The target was a bacterial HicA family toxin from a type II toxin-antitoxin system.

Target sequence: MPKNIRELITVLEKAGFSNRGGKDSHRNFLHPSEAKVTISGKPGSDALKYQEKEVQSKIEEVKK

Starting antibody Fv, numbered sequentially along each chain: VH: QVQLKESGPGLVQPSQTLSLTCTVSGFSLADYEVNWVRQATGRGLEWMGGVALFDVTLYNSALKSRLTITRDTSKSQVFLKMHSLQSEDTATYYCARVGYDSDGVRYGMDAWGQGTTVTVSS VL: DIQMTQSPASLSASLGETVTIECRASEDIRNKLAWYQQKPGKSPQLLIYNADNLETGVPSRFSGSGSGTQYSLKINSLQSEDVASYFCQHDGPVKTTFGGGTKLELK

In silico complex, binder last:
């Protein structure tokens, strides 16, 4: 079941990432550990699988 | 049917560690955030913490130093461990699911367990 | 952390009356507010989410309103089954906070 872009934004915020802004619906998230991830798309839209995997990977990176 | 059920010891001694299990059915833990909320007798609700997507955990600042929340999605279980119990920790402990609409907007905690009462006494 | 102040702490009203419960946040919470009902001896149940949306199955005599730091739960035409404690909750993306609760009783 695909996640929504909003859900990915929410979980990044919960994991300590901050939205630094961006162009053209892009959101540049930064963590204090310097991990970065960019998420684009409308909040109510389904995320693409690569977006889900990238968010999951970055969250695992900062848990360490 | 969405269901959550808390289980664990009803009576514990001060300074011991509380271990509770929330067993869920009717939904996948991989898709939903589950929170722990407690309520002392005749008191209000206190959010303790929760586990969200990708095992991201968040805690109430007042409890963070002694509280750990984990989950096993394959067993449909969420766990709470809280160290250094004191009499103030006597409460009913609930687990609750956070609901979402099709646009990913949160409904709040739309399903709750029946609660389990924990008494901390010497 | 955001503080949620709920008033009144207790309320007595007669059948058929309209009652209002208030909830104030220490800062703008952008309508991320839920209301819960807890009947005696039962678990809490969601009534309203995002300030003014009724949860499925909640009677239309319940309504939510407000914005910014000030929010209200209104019960029109009070019924006996409405005897309960009511809690507001800031349902933030990172953390959440409950109000202190309002115990509603019949006169």
């Amino acid at each position: 079941m695909p996640k929504n872009i909003r859900e990915l934004i929410t979980v990044l915020e919960k994991a300590g990432f901050s939205n630094r802004g961006g162009k053209d619906s892009h959101r540049n998230f930064l963590h204090p550990s310097e991990a970065k991830v960019t998420i684009s798309g409308k909040p109510g839209s389904d995320a693409l699988k690569y977006q889900e995997k990238e968010v999951q990977s970055k969250i695992e990176e900062v848990k360490k | 049917q969405v269901q959550l059920k808390e289980s664990g010891p009803g009576l514990v001694q001060p300074s011991q560690t509380l271990s509770l299990t929330c067993t869920v059915s009717g939904f996948s833990l991989a898709d939903y955030e589950v929170n722990w909320v407690r309520q002392a007798t005749g008191r209000g609700l206190e959010w303790m913490g929760g586990v969200a997507l990708f095992d991201v955990t968040l805690y109430n600042s007042a409890l963070k130093s002694r509280l750990t929340i984990t989950r096993d999605t394959s067993k449909s279980q969420v766990f709470l461990k809280m160290h250094s119990l004191q009499s103030e920790d006597t409460a009913t402990y609930y687990c609750a699911r956070v609901g979402y609409d099709s646009d990913g907007v949160r409904y709040g905690m739309d399903a709750w367990g029946q609660g389990t009462t924990v008494t901390v006494s010497s | 952390d955001i503080q949620m102040t709920q008033s009144p702490a207790s309320l007595s009203a007669s059948l058929g009356e309209t009652v209002t419960i208030e909830c104030r946040a220490s800062e703008d919470i952008r309508n991320k507010l839920a209301w819960y009902q807890q009947k005696p001896g039962k678990s809490p149940q969601l009534l309203i989410y995002n300030a003014d949306n009724l949860e499925t199955g909640v009677p239309s005599r319940f309504s939510g309103s407000g914005s910014g730091t000030q929010y209200s739960l209104k019960i029109n035409s009070l019924q006996s089954e409405d005897v309960a404690s009511y809690f507001c909750q800031h349902d933030g993306p990172v953390k959440t906070t409950f109000g202190g609760g309002t115990k509603l009783e019949l006169k």

All structures and binding effects described here were computed rather than measured, and however plausible, they remain predictions.

## Design 1: VH Leu53Met

Substituting VH Leu53Met in CDR-H2 gave weaker predicted binding than the starting design. Leucine had rested against target Lys3 and Val11, whereas the methionine variant could not be placed reliably. A flexible, unbranched chain may have suited this surface less well.

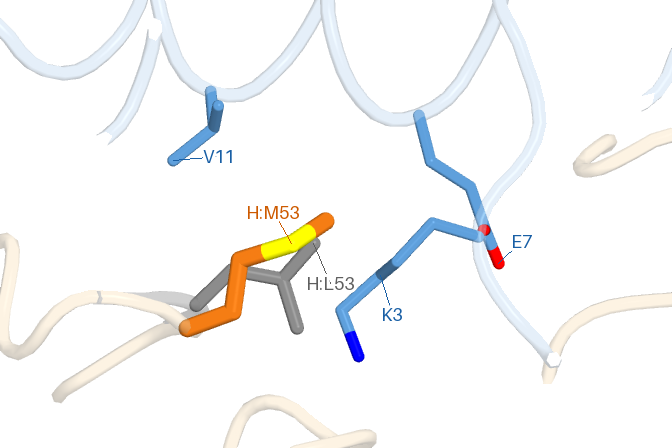
VH Leu53Met near target Lys3, Glu7 and Val11, with the old side chain gray, the new one orange and target residues blue. Dashes in these pictures mark polar contacts in a single prediction; only those that persist from model to model count as bonds in the text.

## Design 2: VH Leu53Ile

VH Leu53Ile came out ahead in the prediction and became the current lead. Isoleucine kept leucine's contacts with target Lys3 and Val11, so no new partner explained the gain. Branching closer to the backbone may have given a snugger fit.

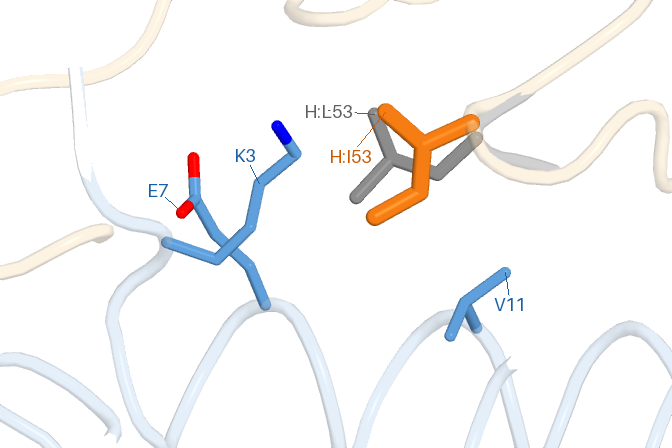
VH Leu53Ile near target Lys3, Glu7 and Val11.

## Design 3: VH Tyr100Phe

Predicted affinity was much lower with VH Tyr100Phe in CDR-H3. Tyrosine had lain against target Glu7, and removing its hydroxyl left the binding mode uncertain. This suggested that the nearby carboxylate favored a side chain with a polar tip.

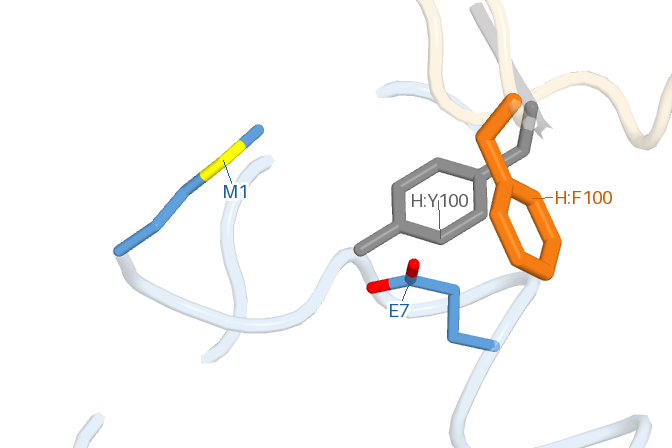
VH Tyr100Phe, superimposed on the earlier pose, near target Met1 and Glu7.

## Design 4: VH Gly104Asn

VH Gly104Asn, also in CDR-H3, was expected to hurt considerably. Glycine had only grazed target Asn4, Arg6 and Glu7, and asparagine yielded no dependable complex. Such slight contacts did not explain the loss, but the loop may have needed glycine's small size or backbone freedom.

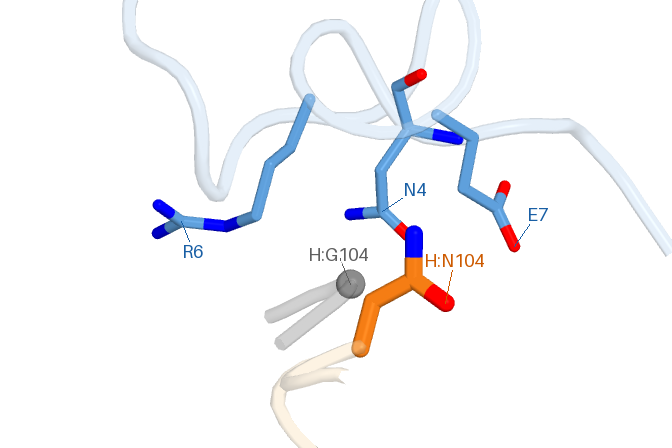
VH Gly104Asn, superimposed on the earlier pose, near target Asn4, Arg6 and Glu7.

## Design 5: VH Arg106Glu

With VH Arg106Glu in CDR-H3, predicted binding was much stronger, and the substitution was carried forward. Arginine had held a positive charge near target Lys14, whereas glutamate formed a salt bridge with it. Turning repulsion into attraction probably outweighed the loss of a backbone hydrogen bond between VL Pro93 and the same lysine.

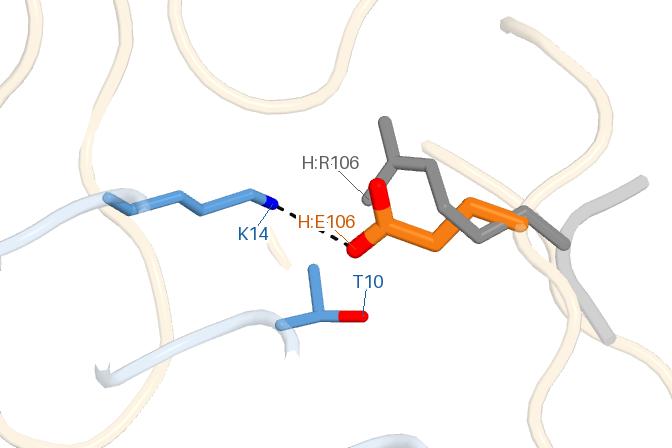
VH Arg106Glu near target Thr10 and Lys14.

## Design 6: VH Val105Asp

VH Val105Asp came out far behind the current lead in the prediction. This CDR-H3 valine had leaned on target Arg6. Although aspartate might in principle pair with arginine, the model found no convincing arrangement. Valine had perhaps supplied nonpolar contact that a short, charged group could not replace.

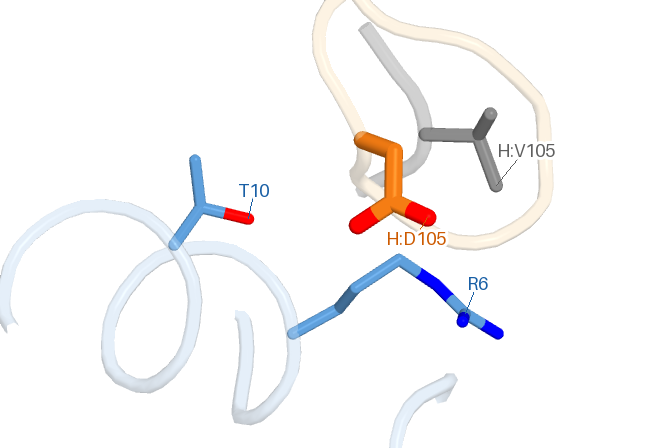
VH Val105Asp, superimposed on the earlier pose, near target Arg6 and Thr10.

## Design 7: VH Val56Asn

The CDR-H2 substitution VH Val56Asn led to much lower predicted affinity. Valine had nestled among target Val11, Lys14, Ala15 and Ile59, a largely nonpolar helical surface. The asparagine variant had no trustworthy placement, plausibly because burying an amide there cost it favorable contact with water.

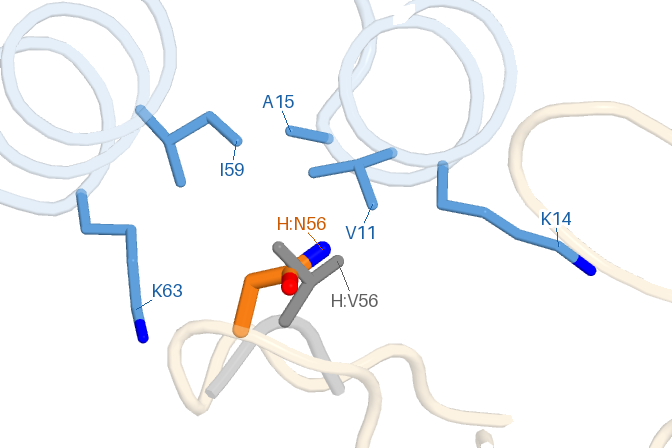
VH Val56Asn near target Val11, Lys14, Ala15, Ile59 and Lys63.

## Design 8: VH Phe54Tyr

VH Phe54Tyr in CDR-H2 left predicted binding essentially unchanged, and the current lead was retained. Both rings lay against target Leu8, Val11, Val55, Gln56 and Ile59, and both residues made a backbone hydrogen bond to Lys63. The added hydroxyl was apparently tolerated but found no partner.

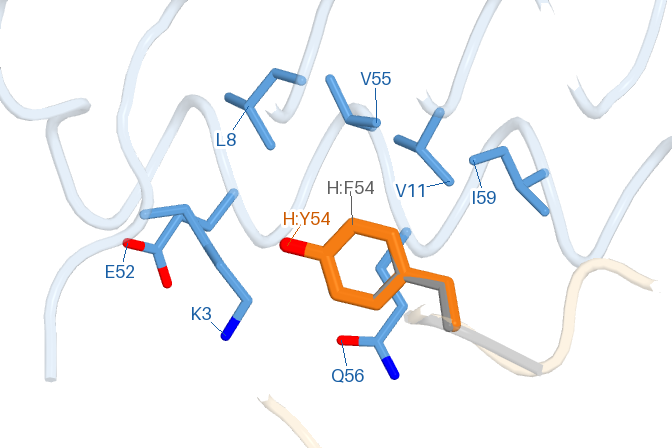
VH Phe54Tyr near target Lys3, Leu8, Val11, Glu52, Val55, Gln56 and Ile59.

## Design 9: VH Leu58Phe

Predicted binding was weaker after VH Leu58Phe in CDR-H2. Like leucine, phenylalanine touched target Lys14, and VL Pro93 regained its backbone hydrogen bond to that residue. However, VH Tyr100 lost a hydrogen bond it made to target Glu7 in the current lead, and VH Ser102 lost its backbone bond to Asn4. The bulkier ring may have nudged CDR-H3 out of position.

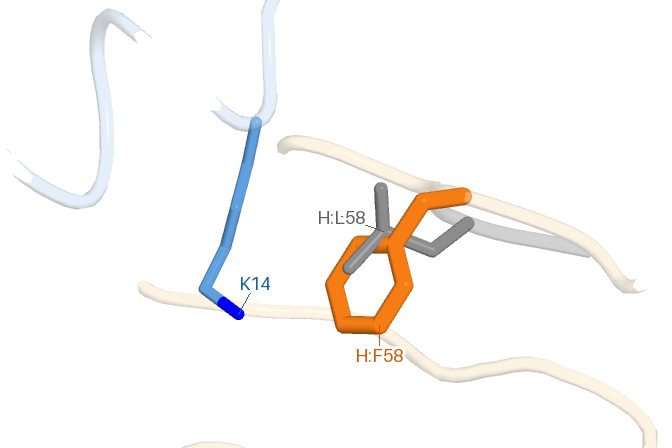
VH Leu58Phe near target Lys14.

## Design 10: VH Ile53Tyr

VH Ile53Tyr fell behind in the prediction. Tyrosine kept isoleucine's contact with target Val11 but left Lys3 for Met1, Pro2 and Glu7, hydrogen bonding to the last. VH Ala30, Asp31 and Phe54 all gained contacts with target Met1. In exchange, Ala30 lost its backbone hydrogen bond to Lys3, Asp31 its salt bridge with Lys3, and Phe54 its contact with Leu8. The large ring seemed to have rearranged the target's N-terminus at a net cost.

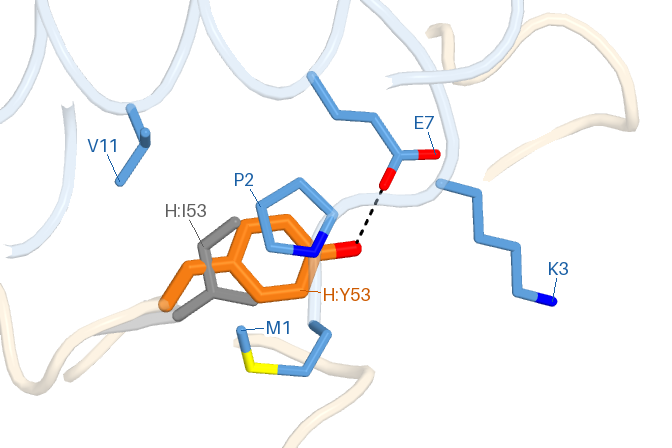
VH Ile53Tyr near target Met1, Pro2, Lys3, Glu7 and Val11.

## Design 11: VH Asp31Tyr

In CDR-H1, VH Asp31Tyr lowered predicted affinity. The salt bridge with target Lys3 gave way to ring contacts with Met1 and Lys3. VH Tyr100 also disengaged from target Glu7, and the backbone hydrogen bond to Asn4 passed from VH Ser102 to Asp103. The added surface probably failed to compensate for the lost charge pair and Glu7 contacts.

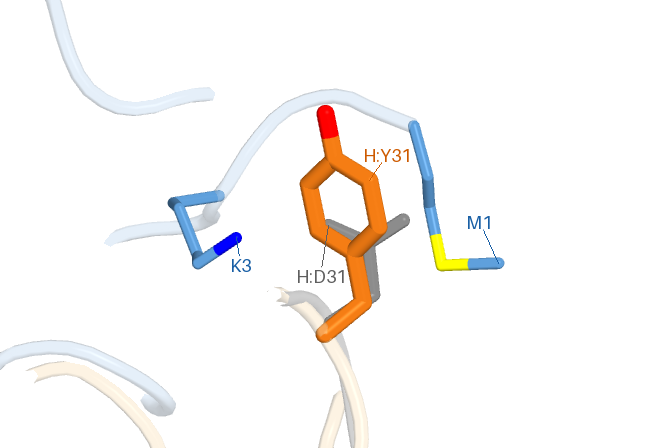
VH Asp31Tyr near target Met1 and Lys3.

## Design 12: VL Pro93Gln

VL Pro93Gln in CDR-L3 was expected to hurt binding. Proline had only brushed target Thr10, Glu13 and Lys14, while glutamine hydrogen bonded to Thr10 and Glu13. Elsewhere, VH Phe54 reached target Lys3, but VH Tyr100 lost its hydrogen bond to Glu7. That loss, or the removal of proline's rigidity, may have outweighed the new bonds.

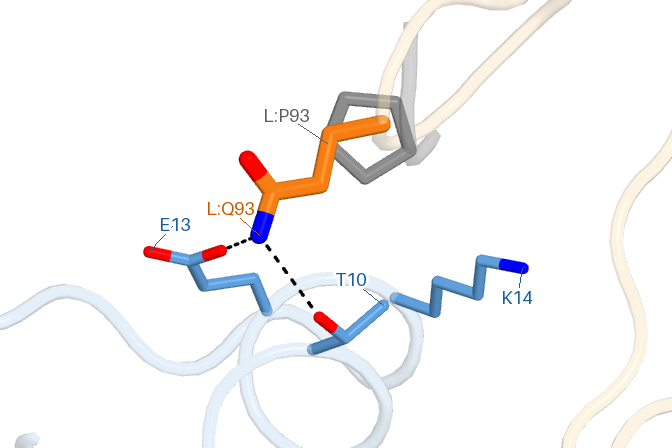
VL Pro93Gln near target Thr10, Glu13 and Lys14.

## Design 13: VH Val56Glu

VH Val56Glu made predicted binding much weaker. Valine's contacts with target Val11, Lys14, Ala15 and Ile59 were replaced by no credible binding mode, despite the nearby positive charge. Together with the asparagine result, this pointed to a site that needed a hydrophobic side chain.

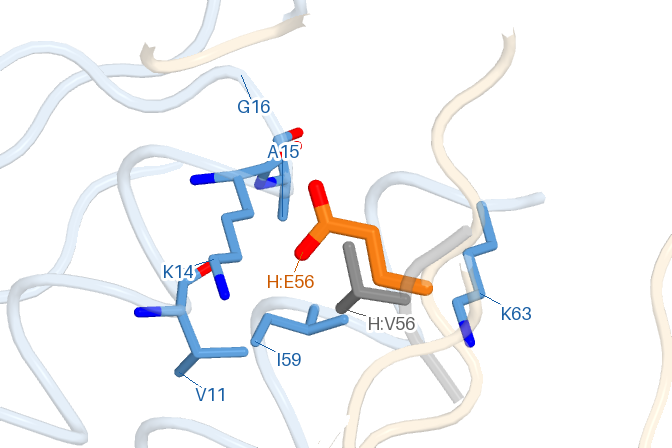
VH Val56Glu, superimposed on the earlier pose, near target Val11, Lys14, Ala15, Gly16, Ile59 and Lys63.

## Design 14: VH Glu106His

The prediction put VH Glu106His far behind the current lead. Histidine scarcely reached target Lys14, so the salt bridge disappeared. The antibody also shifted on the target, and VH Tyr100 lost its hydrogen bond to Glu7. Negative charge here thus appeared valuable in itself, beyond the relief of arginine's repulsion.

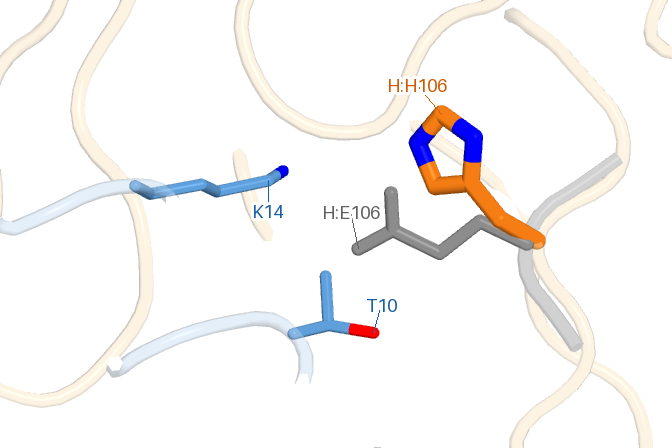
VH Glu106His near target Thr10 and Lys14.

## Design 15: VH Tyr100Lys

Predicted affinity was higher with VH Tyr100Lys, which became the current lead. Lysine still lay against target Glu7 but replaced tyrosine's hydrogen bond with a salt bridge, while the backbone hydrogen bond to Asn4 moved from VH Ser102 to Asp103. The series of phenylalanine, tyrosine and lysine suggested that Glu7 favored a hydrogen bond donor, especially a positively charged one.

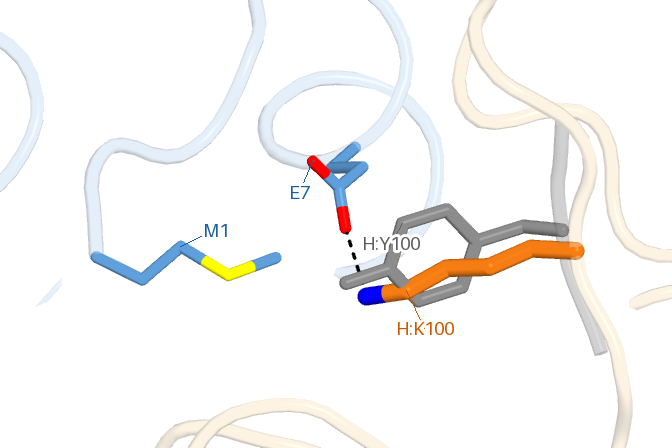
VH Tyr100Lys near target Met1 and Glu7.

## The resulting design

The best design overall combined VH Leu53Ile, Arg106Glu and Tyr100Lys. It came out far ahead of the starting antibody in the prediction, and its interface was modelled with confidence.

Final sequence: VH: QVQLKESGPGLVQPSQTLSLTCTVSGFSLADYEVNWVRQATGRGLEWMGGVAIFDVTLYNSALKSRLTITRDTSKSQVFLKMHSLQSEDTATYYCARVGKDSDGVEYGMDAWGQGTTVTVSS VL: DIQMTQSPASLSASLGETVTIECRASEDIRNKLAWYQQKPGKSPQLLIYNADNLETGVPSRFSGSGSGTQYSLKINSLQSEDVASYFCQHDGPVKTTFGGGTKLELK

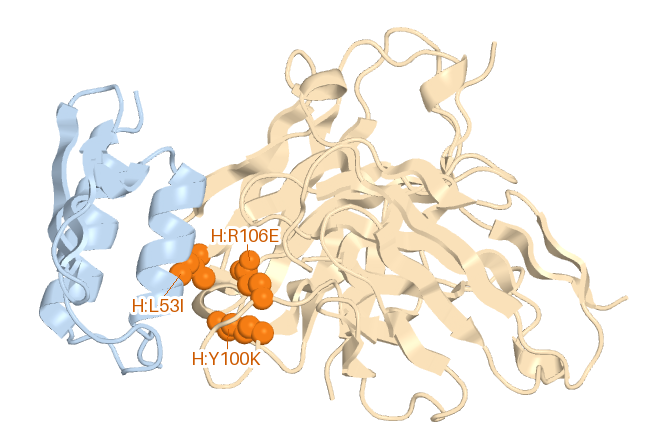
The final complex, with the target pale blue, the binder pale orange and side chains that differ from the start as orange spheres.

The predictions favored a hydrophobic CDR-H2 flanked by complementary charges. The target's helical patch around Leu8, Val11, Ala15, Val55 and Ile59 was best served by a compact, branched residue at VH 53, an aromatic ring at VH 54 and valine at VH 56. Around it, target Lys14 paired with glutamates at VH 33 and 106, Lys3 with aspartate at VH 31, and Glu7 with lysine at VH 100. Near target Asn4 and Arg6, the predictions favored keeping VH Gly104 and Val105, beside the backbone hydrogen bonds of Asp103.

They disfavored polar or charged side chains at VH 56, aspartate at VH 105, a neutral or positive residue at VH 106 and a purely nonpolar ring at VH 100. Larger residues at VH 31, 53 and 58 or VL 93 also fared worse, adding contacts only while disturbing established ones.